Researcher: The starting design is an antibody Fv: VH: EVQLVESGGGLVKPGGSLKLSCAASGFTFSSYMMSWVRQTPEKRLEWVAMISKNGGDTYYPDSVKGRFTISRDNAKNTLYLQMSSLRSEDTAMYYCARLEHGSALSYWGQGTLVTVSS VL: DIQMTQSPASQSASLGESVTITCLASQTISKVLAWYQQKPGKSPQLLIYAARILADGVPSRFSGSGSGTKFSFKISSLQAEDFVSYYCQQLLNGRMTFGGGTKLEIK

Its target is ribosome-binding factor A from an Erysipelotrichia bacterium: MSLKKERLQSEILRHLTLIIRDDVKDSSVGYVTVTDVILNNDSSIAKVYVTFLDKYNKDEYRLAALNKAKGLIRSKLSKKLTIRKCPEIIFVLDTSLQKANRIDEIISQLNKEEEK

The predicted pose of the binder on its target:
């Protein structure tokens, strides 16, 4: 991956973090952490990996709400970028965190059974 | 300018209670989750509480759960920490901090000292 | 809870050198990691979030990297004001934890 592309991915991540904080007013989105931005080969699409601070396992609900706002988010992003064409934005769950959470739940249940 | 100013710290005996306050200014307080983080005399940083924007969800580590209660008054731009059943290991500098959507604490107050001693 | 193991606890270095501080997470935290600087008598200040993104106003000599369980924080070309303490922090599932800290001392 070129250094120029890596810099663009980091710039997009930084801007998206602020845009989601300041400009997305839908409370059903919750508290979002952008964990990574991956551009395709021609930088026409940005996959934006996210996790949610969610006590109640509403990740898919919150992701759907975030993706409904992607048009607004892309519009705000295009004004921050210096490139001619802002990539299309697709928000996806960071599945590595989902796998880790499942393992932690299993270990926690085993520990509680041992403490009895 | 974002400012967080803690108050209410002091000397308290084991088993006692204390209520900390954090006055927020320079930002829309109700738009941010807030946290309390303490620093022990050994300089370890320990998270002690976090609260949702509207105050409806609260989060605690096991070490303080049931003894500490975080709350907020969005009309007064104030965050609170009610501490009870205090122990000597609760002795620390208590910081109020603002949580960002990047899961980081972007602004911290200057802290208020709580000393739990016989 | 996710334990953050930060190393070294203390590091000596000279002006102009580079240093690297490491945090190991007890399970994957993806890139959900922050780094803080704390000057004596002051509260911590955010330097880096999302493992690698500099907070506003942070000099480019600071950098972060890593994903999953192993994270690195580097200071290039050490300045006098950099000889202070540093902490990593994660927040997963609403349960925040910090590394044990690293005190950076001038040789």
């Amino acid at each position: 991956m070129s250094l120029k592309k890596e810099r663009l991915q980091s710039e997009i991540l930084r801007h998206l973090t602020l845009i989601i904080r300041d400009d997305v007013k839908d409370s059903s989105v919750g508290y979002v952490t952008v964990t990574d931005v991956i551009l395709n080969n021609d930088s026409s699409i940005a996959k934006v990996y996210v996790t949610f601070l969610d006590k109640y396992n509403k990740d898919e609900y919150r992701l759907a709400a975030l993706n409904k706002a992607k048009g607004l988010i892309r519009s705000k992003l295009s004004k921050k970028l210096t490139i001619r064409k802002c990539p299309e934005i697709i928000f996806v769950l960071d599945t590595s965190l989902q796998k880790a959470n499942r393992i932690d739940e299993i270990i926690s249940q085993l520990n509680k059974e041992e403490e009895k | 300018e974002v400012q967080l100013v803690e108050s209410g710290g002091g000397l308290v005996k084991p088993g006692g209670s204390l209520k900390l306050s954090c006055a927020a200014s320079g930002f829309t307080f109700s738009s941010y989750m807030m946290s309390w983080v303490r620093q022990t005399p050994e300089k370890r940083l320990e998270w002690v509480a976090m609260i949702s924007k509207n105050g409806g969800d609260t989060y605690y580590p096991d070490s303080v759960k049931g003894r500490f209660t975080i709350s907020r008054d969005n009309a007064k731009n104030t965050l609170y920490l009610q501490m009870s059943s205090l122990r000597s290991e609760d002795t620390a500098m208590y910081y109020c901090a603002r949580l960002e959507h990047g899961s980081a604490l972007s602004y911290w107050g200057q802290g208020t000292l709580v000393t739990v001693s016989s | 809870d996710i334990q953050m193991t930060q190393s070294p606890a203390s590091q000596s270095a000279s002006l102009g050198e580079s240093v690297t501080i490491t945090c190991l997470a007890s399970q994957t935290i993806s890139k959900v990691l922050a780094w803080y600087q704390q000057k004596p008598g002051k509260s911590p200040q955010l330097l880096i979030y999302a493992a690698r993104i500099l907070a506003d106003g942070v000099p480019s000599r600071f950098s972060g990297s890593g994903s999953g369980t192993k994270f690195s924080f580097k200071i290039s070309s050490l300045q006098a004001e950099d000889f202070v303490s540093y902490y990593c922090q994660q927040l997963l599932n609403g349960r925040m934890t910090f590394g044990g800290g690293t005190k950076l001392e001038i040789k």

How does the antibody sit?

Modeller: The structures and binding effects here are all computed, and none is measured. Numbering runs sequentially along each chain, and antibody residues carry VH or VL.

In CDR-H3, VH His101 lies among the target's Ile20, Arg21, Tyr31 and Val32 and hydrogen-bonds to its strand at Thr33, while VH Glu100 forms a salt bridge with Arg21. CDR-H1 and CDR-H2 cover the target's loop residues Tyr31, Leu53 and Lys55. VL reaches the helix bearing Ser10 to Thr17, as well as Asp36, Asp94 and Leu97.

Researcher: Taking that as the reference, the first round changes VH His101 to Phe and VH Ala104 to Tyr, a position with no steady contact. What happens?

Modeller: Predicted binding is stronger, and this becomes the reference. VH Phe101 lies against the target's Thr17, Leu18 and Arg21, and VH Gly102 gains a backbone hydrogen bond to Thr33, which VH Tyr104 only grazes. A nonpolar ring plausibly suits that helix face, though the two edits share the credit.

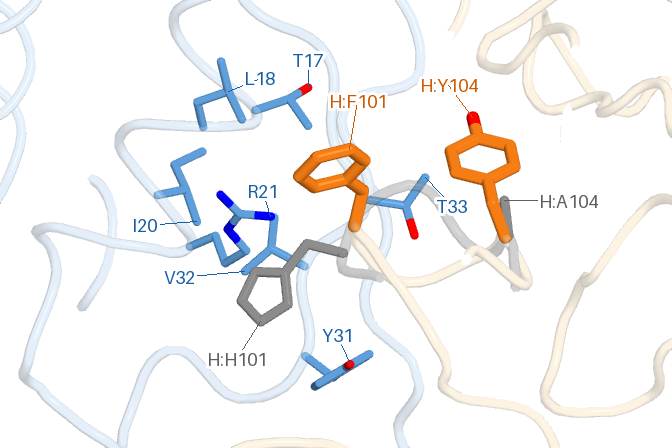
VH His101 to Phe and VH Ala104 to Tyr near the target's Thr17, Leu18, Arg21 and Thr33, with old side chains gray, new ones orange and target residues blue. The close-ups each come from a single predicted structure, whose polar contacts are dashed; some don't hold up in repeat predictions, and the text doesn't count them.

Researcher: Next come VH Tyr32 to Trp and VH Ser103 to Leu. The tyrosine brushes the target's Arg21 and Tyr31, and the serine hydrogen-bonds to Thr33.

Modeller: The modelled interaction gets much weaker. VH Trp32 meets Arg21 and VH Leu103 meets Thr33 and Leu53, but the serine's bond is gone, along with the VH Glu100 salt bridge. VH Phe101 also leaves Thr17 and Leu18. The added bulk may displace CDR-H3.

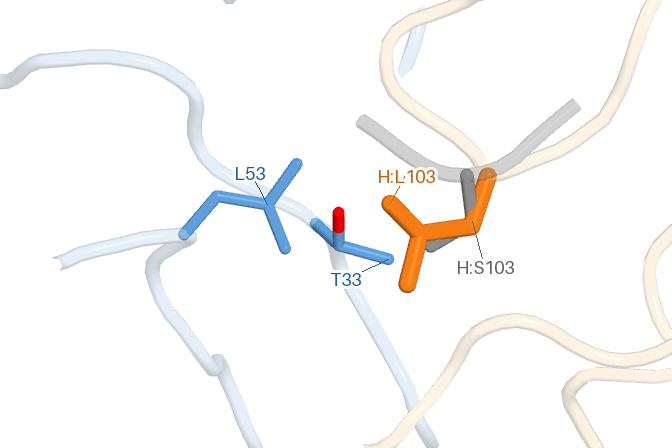
VH Ser103 to Leu beside the target's Thr33 and Leu53.

Researcher: What about VH Asp57 to Tyr, VH Thr58 to Ile, VH Ser103 to Ala and VL Val32 to Leu? The first two positions contact the target's Lys55, the serine bonds to Thr33, and the valine touches Thr33 and Thr35.

Modeller: Predicted binding is far weaker, with no reliable placement of the antibody. Removing an acid beside a lysine and a hydroxyl beside a threonine could both be costly, but there are no new contacts to check that against.

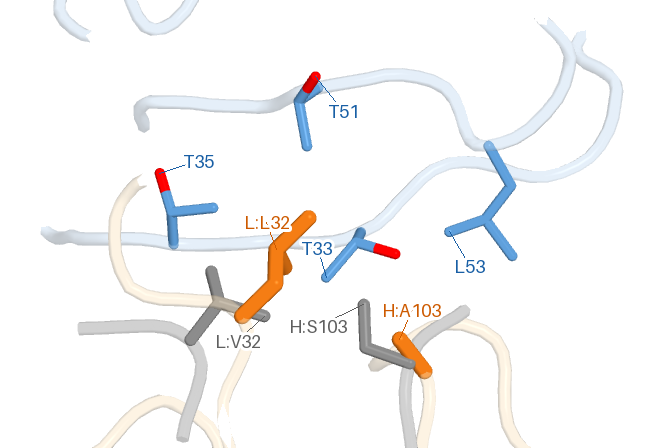
VL Val32 to Leu and VH Ser103 to Ala near the target's Thr33, Thr35 and Leu53.

Researcher: Then VH Met33 to Phe and VH Lys53 to Ser? Both old residues rest on the target's Tyr31, and the methionine also on Leu53.

Modeller: Here predicted binding is stronger, so both edits enter the reference. VH Phe33 keeps those partners, adds Asp54 and makes a backbone hydrogen bond with Tyr31, from which VH Ser53 mostly withdraws. VH Phe101 shifts toward Ile20, Tyr31 and Val32. Fuller packing or removal of the long, charged lysine could explain the gain.

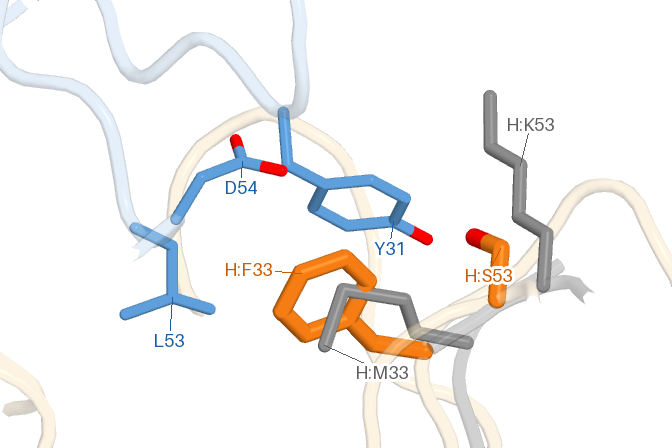
VH Met33 to Phe and VH Lys53 to Ser by the target's Tyr31, Leu53 and Asp54.

Researcher: Neither VH Ser52 nor VH Asn54 has a steady contact. What do VH Ser52 to Asn and VH Asn54 to Gly do?

Modeller: They leave predicted binding about the same, and the reference stays. Neither new residue engages the target, which probably explains it, although VL Gln27 picks up a hydrogen bond to the target's Asn101.

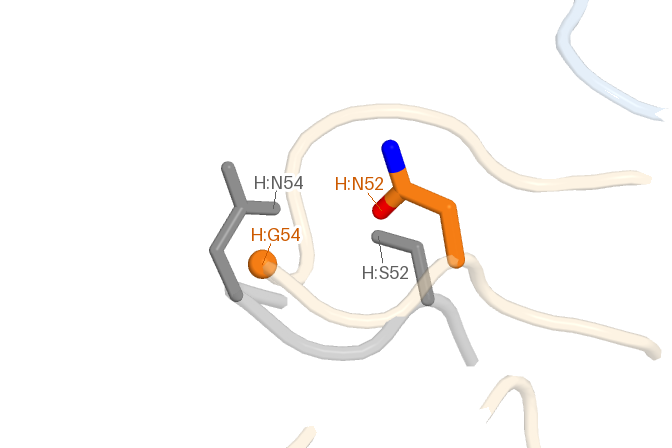
VH Ser52 to Asn and VH Asn54 to Gly, with no target residue near enough to draw.

Researcher: And VL Thr28 to Asn with VL Tyr49 to Ser? The old residues skim the target's Leu97 and Arg14, respectively.

Modeller: The modelled interaction hardly changes, so neither is kept. VL Asn28 grazes Ser96, and VL Ser49 has no lasting partner. Such marginal contacts seem to contribute little.

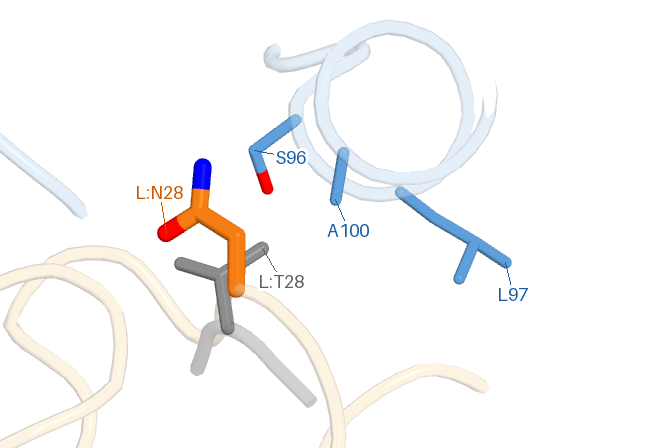
VL Thr28 to Asn near the target's Ser96, Leu97 and Ala100.

Researcher: This round combines VH Tyr32 to Phe, VH Asn54 to Gly, VH Ser106 to Ala and VL Leu92 to Tyr. The old tyrosine lies on the target's Arg21 and the leucine on Leu97, while the other two have no steady partner.

Modeller: The modelled interaction gets stronger, and all four join the reference. VL Tyr92 spans the target's Thr35, Asp94 and Leu97 and hydrogen-bonds to Asp94. VH Phe32 only brushes Tyr31, the other two stay clear, and VH Phe101 returns to Thr17 and Leu18. A ring tipped with a hydroxyl suits a mixed nonpolar and acidic patch, making VL Tyr92 a likely contributor, though it is not tested alone.

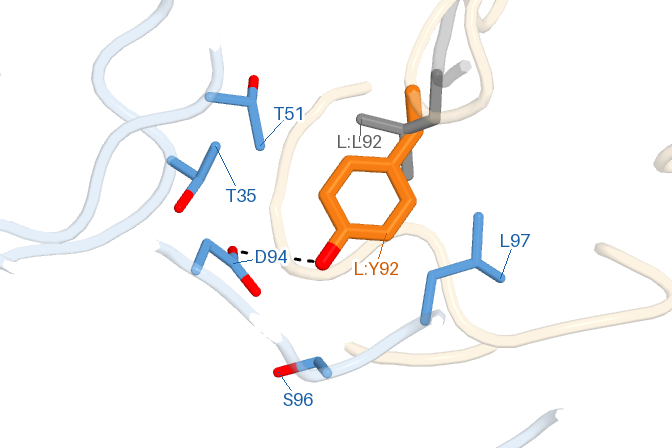
VL Leu92 to Tyr among the target's Thr35, Asp94 and Leu97.

Researcher: What follows from VH Phe32 to Leu and VH Phe101 to Thr? The first has that light touch on the target's Tyr31; the second covers Thr17, Leu18 and Arg21 and has a backbone hydrogen bond with Thr33.

Modeller: Much weaker predicted binding. VH Leu32 reaches Arg21, and VH Thr101 touches Thr17, Ile20 and Arg21 but loses Leu18 and the Thr33 bond. CDR-H2 also loses contacts with Lys55. Threonine is probably too small to replace the ring, though the leucine may share the blame.

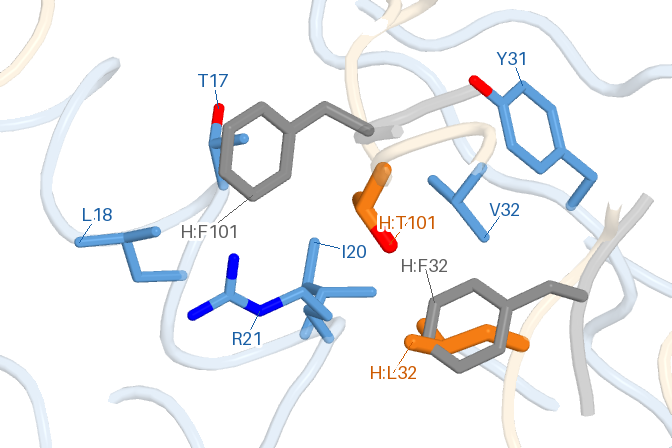
VH Phe101 to Thr and VH Phe32 to Leu near the target's Thr17, Leu18, Arg21 and Tyr31.

Researcher: Consider VH Phe33 to Leu, VH Ser53 to Thr, VH Arg98 to His and VH Leu99 to Ile. The phenylalanine and leucine pack and hydrogen-bond with the target's Tyr31, the former also covering Leu53 and Asp54. The serine grazes Tyr31, and the arginine sits near the like-charged Arg21.

Modeller: With these, the modelled interaction gets far weaker. VH Leu33 and VH Thr53 lie against Tyr31, but both backbone bonds to it disappear, and VH His98 and VH Ile99 have no steady contact. VH Tyr59 loses its bonds to the backbone of Leu53 and Lys55. Loosening both target loops apparently outweighs any relief of charge repulsion.

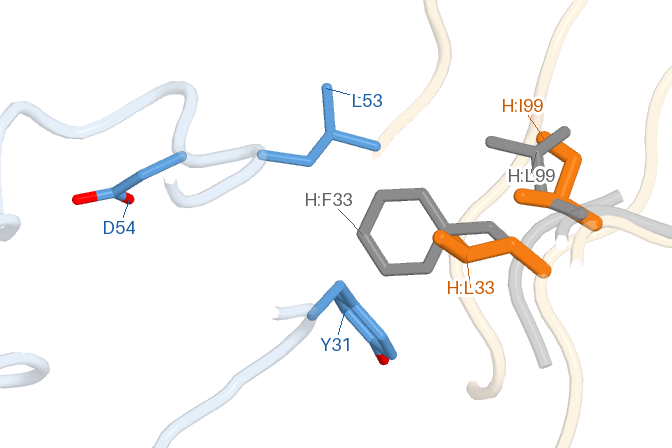
VH Phe33 to Leu and VH Leu99 to Ile by the target's Tyr31, Leu53 and Asp54.

Researcher: How about VH Ser31 to Arg, VH Asp57 to Thr, VH Thr58 to Glu and VL Leu91 to Tyr? The serine skims the target's Tyr31, the next two contact Lys55, and the leucine rests on Leu53.

Modeller: Predicted binding is much weaker, and no dependable pose emerges. As in round three, VH Asp57 and VH Thr58 are both replaced, which hints that they matter, but other edits accompany them each time.

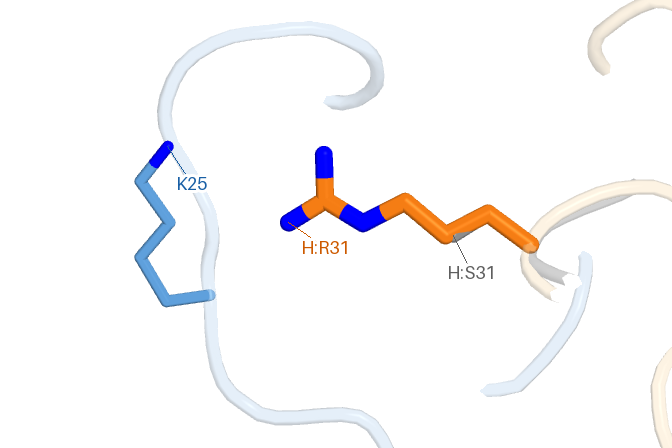
VH Ser31 to Arg near the target's Lys25, with the variant overlaid on the reference pose.

Researcher: Now VH Phe33 to Met and VH Phe101 to Lys, replacing the ring on the target's Tyr31, Leu53 and Asp54 and the ring on Thr17, Leu18 and Arg21.

Modeller: The modelled interaction becomes much weaker. VH Met33 holds Tyr31 and Leu53, while VH Lys101 lies along Ile20, Arg21 and Tyr31, without Leu18 or the Thr33 bond. Hydrogen bonds from CDR-H2 to Lys55 go too. I suspect the lysine, which brings positive charge to a largely nonpolar site beside an arginine.

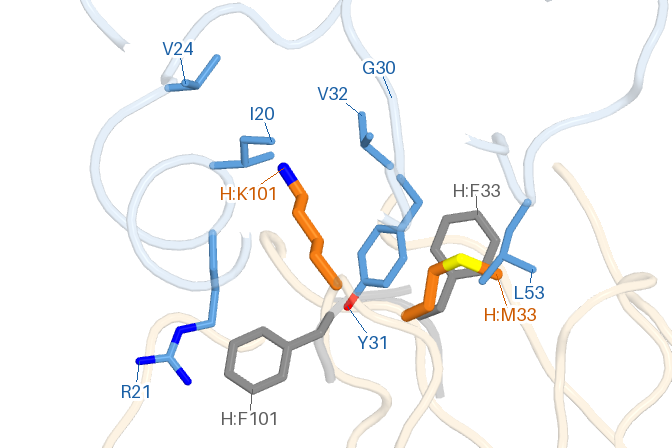
VH Phe101 to Lys and VH Phe33 to Met near the target's Ile20, Arg21, Tyr31 and Leu53.

Researcher: What of VH Phe33 to Tyr, on those same target loops, with VL Thr28 to Asn, where the threonine now touches the target's Ser96?

Modeller: Predicted binding is essentially unchanged, and the reference stands. VH Tyr33 keeps Tyr31 and Leu53 and hydrogen-bonds to Asp54, while VL Asn28 only brushes Ser96 and Leu97. The new bond may merely replace one with water.

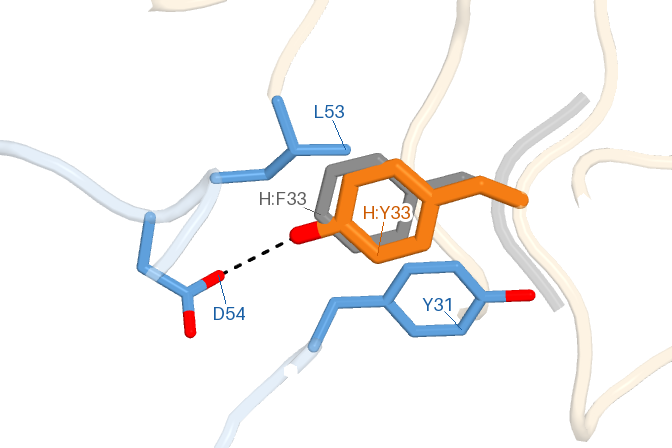
VH Phe33 to Tyr beside the target's Tyr31, Leu53 and Asp54.

Researcher: And VL Ser30 to Asn with VL Tyr49 to Phe? The serine bonds to the backbone of the target's Thr35, and the tyrosine grazes Arg14 and Thr17.

Modeller: There is no real change in the modelled interaction, so these are left out. VL Asn30 rests on Thr35 and bonds to Asp94, apparently an even trade, and VL Phe49 skims Thr17. VL Asp56 regains a salt bridge with Arg14 to no evident benefit.

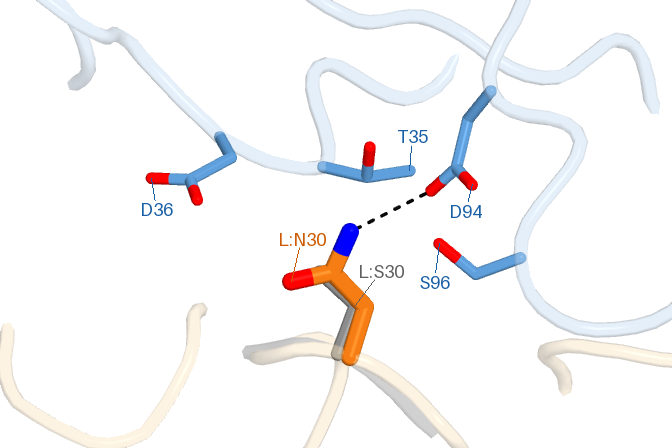
VL Ser30 to Asn near the target's Thr35, Asp36 and Asp94.

Researcher: What about VH Phe33 to Met with VH Leu99 to Ile? Both old residues pack and hydrogen-bond with the target's Tyr31, and the ring also covers Leu53 and Asp54.

Modeller: Predicted binding stays about level, and the reference is unchanged. VH Met33 keeps all those contacts, and VH Ile99 holds Tyr31 and adds Leu53, though CDR-H2 loses some grip on Lys55. So the ring at VH 33 seems dispensable. This also points toward VH Lys101 in round eleven, and away from VH Ile99 as the sole cause in round nine.

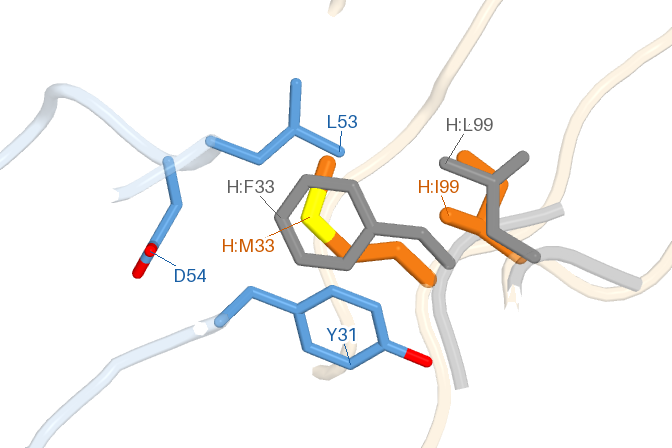
VH Phe33 to Met and VH Leu99 to Ile by the target's Tyr31, Leu53 and Asp54.

Researcher: Which design is best overall?

Modeller: The reference from round seven, with a confidently modelled interface and far stronger predicted binding than the start: VH: EVQLVESGGGLVKPGGSLKLSCAASGFTFSSFFMSWVRQTPEKRLEWVAMISSGGGDTYYPDSVKGRFTISRDNAKNTLYLQMSSLRSEDTAMYYCARLEFGSYLAYWGQGTLVTVSS VL: DIQMTQSPASQSASLGESVTITCLASQTISKVLAWYQQKPGKSPQLLIYAARILADGVPSRFSGSGSGTKFSFKISSLQAEDFVSYYCQQLYNGRMTFGGGTKLEIK

It carries VH Phe32, Phe33, Ser53, Gly54, Phe101, Tyr104 and Ala106, plus VL Tyr92.

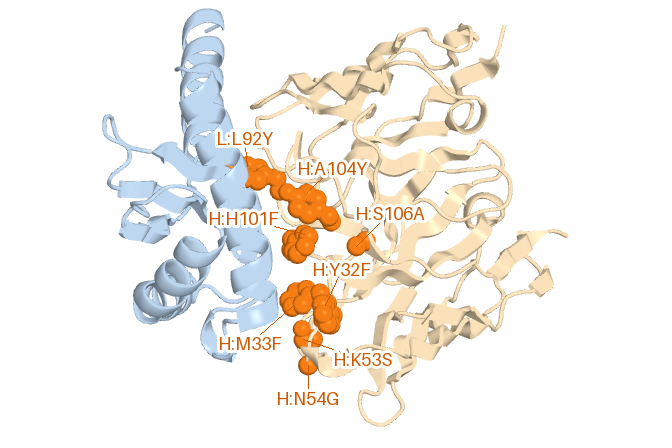
The final complex, with the target pale blue, the binder pale orange and side chains that differ from the start as orange spheres.

Researcher: What does this target want from a binder?

Modeller: The predictions favor a nonpolar ring at VH 101 against the target's Thr17, Leu18 and Arg21, with VH Glu100 pairing with that arginine and VH Ser103 bonding to Thr33. The target's Tyr31 and Leu53 suit Phe, Tyr or Met at VH 33 and an aliphatic residue at VH 99, with the backbone bonds to Tyr31 intact. Tyrosine at VL 92 fits the patch of Thr35, Asp94 and Leu97.

Judging from combined edits, they disfavor Thr or Lys at VH 101, losing the hydroxyl at VH 103, and replacing VH Asp57 and Thr58 beside the target's Lys55. Extra polar contacts at the rim bring little predicted gain.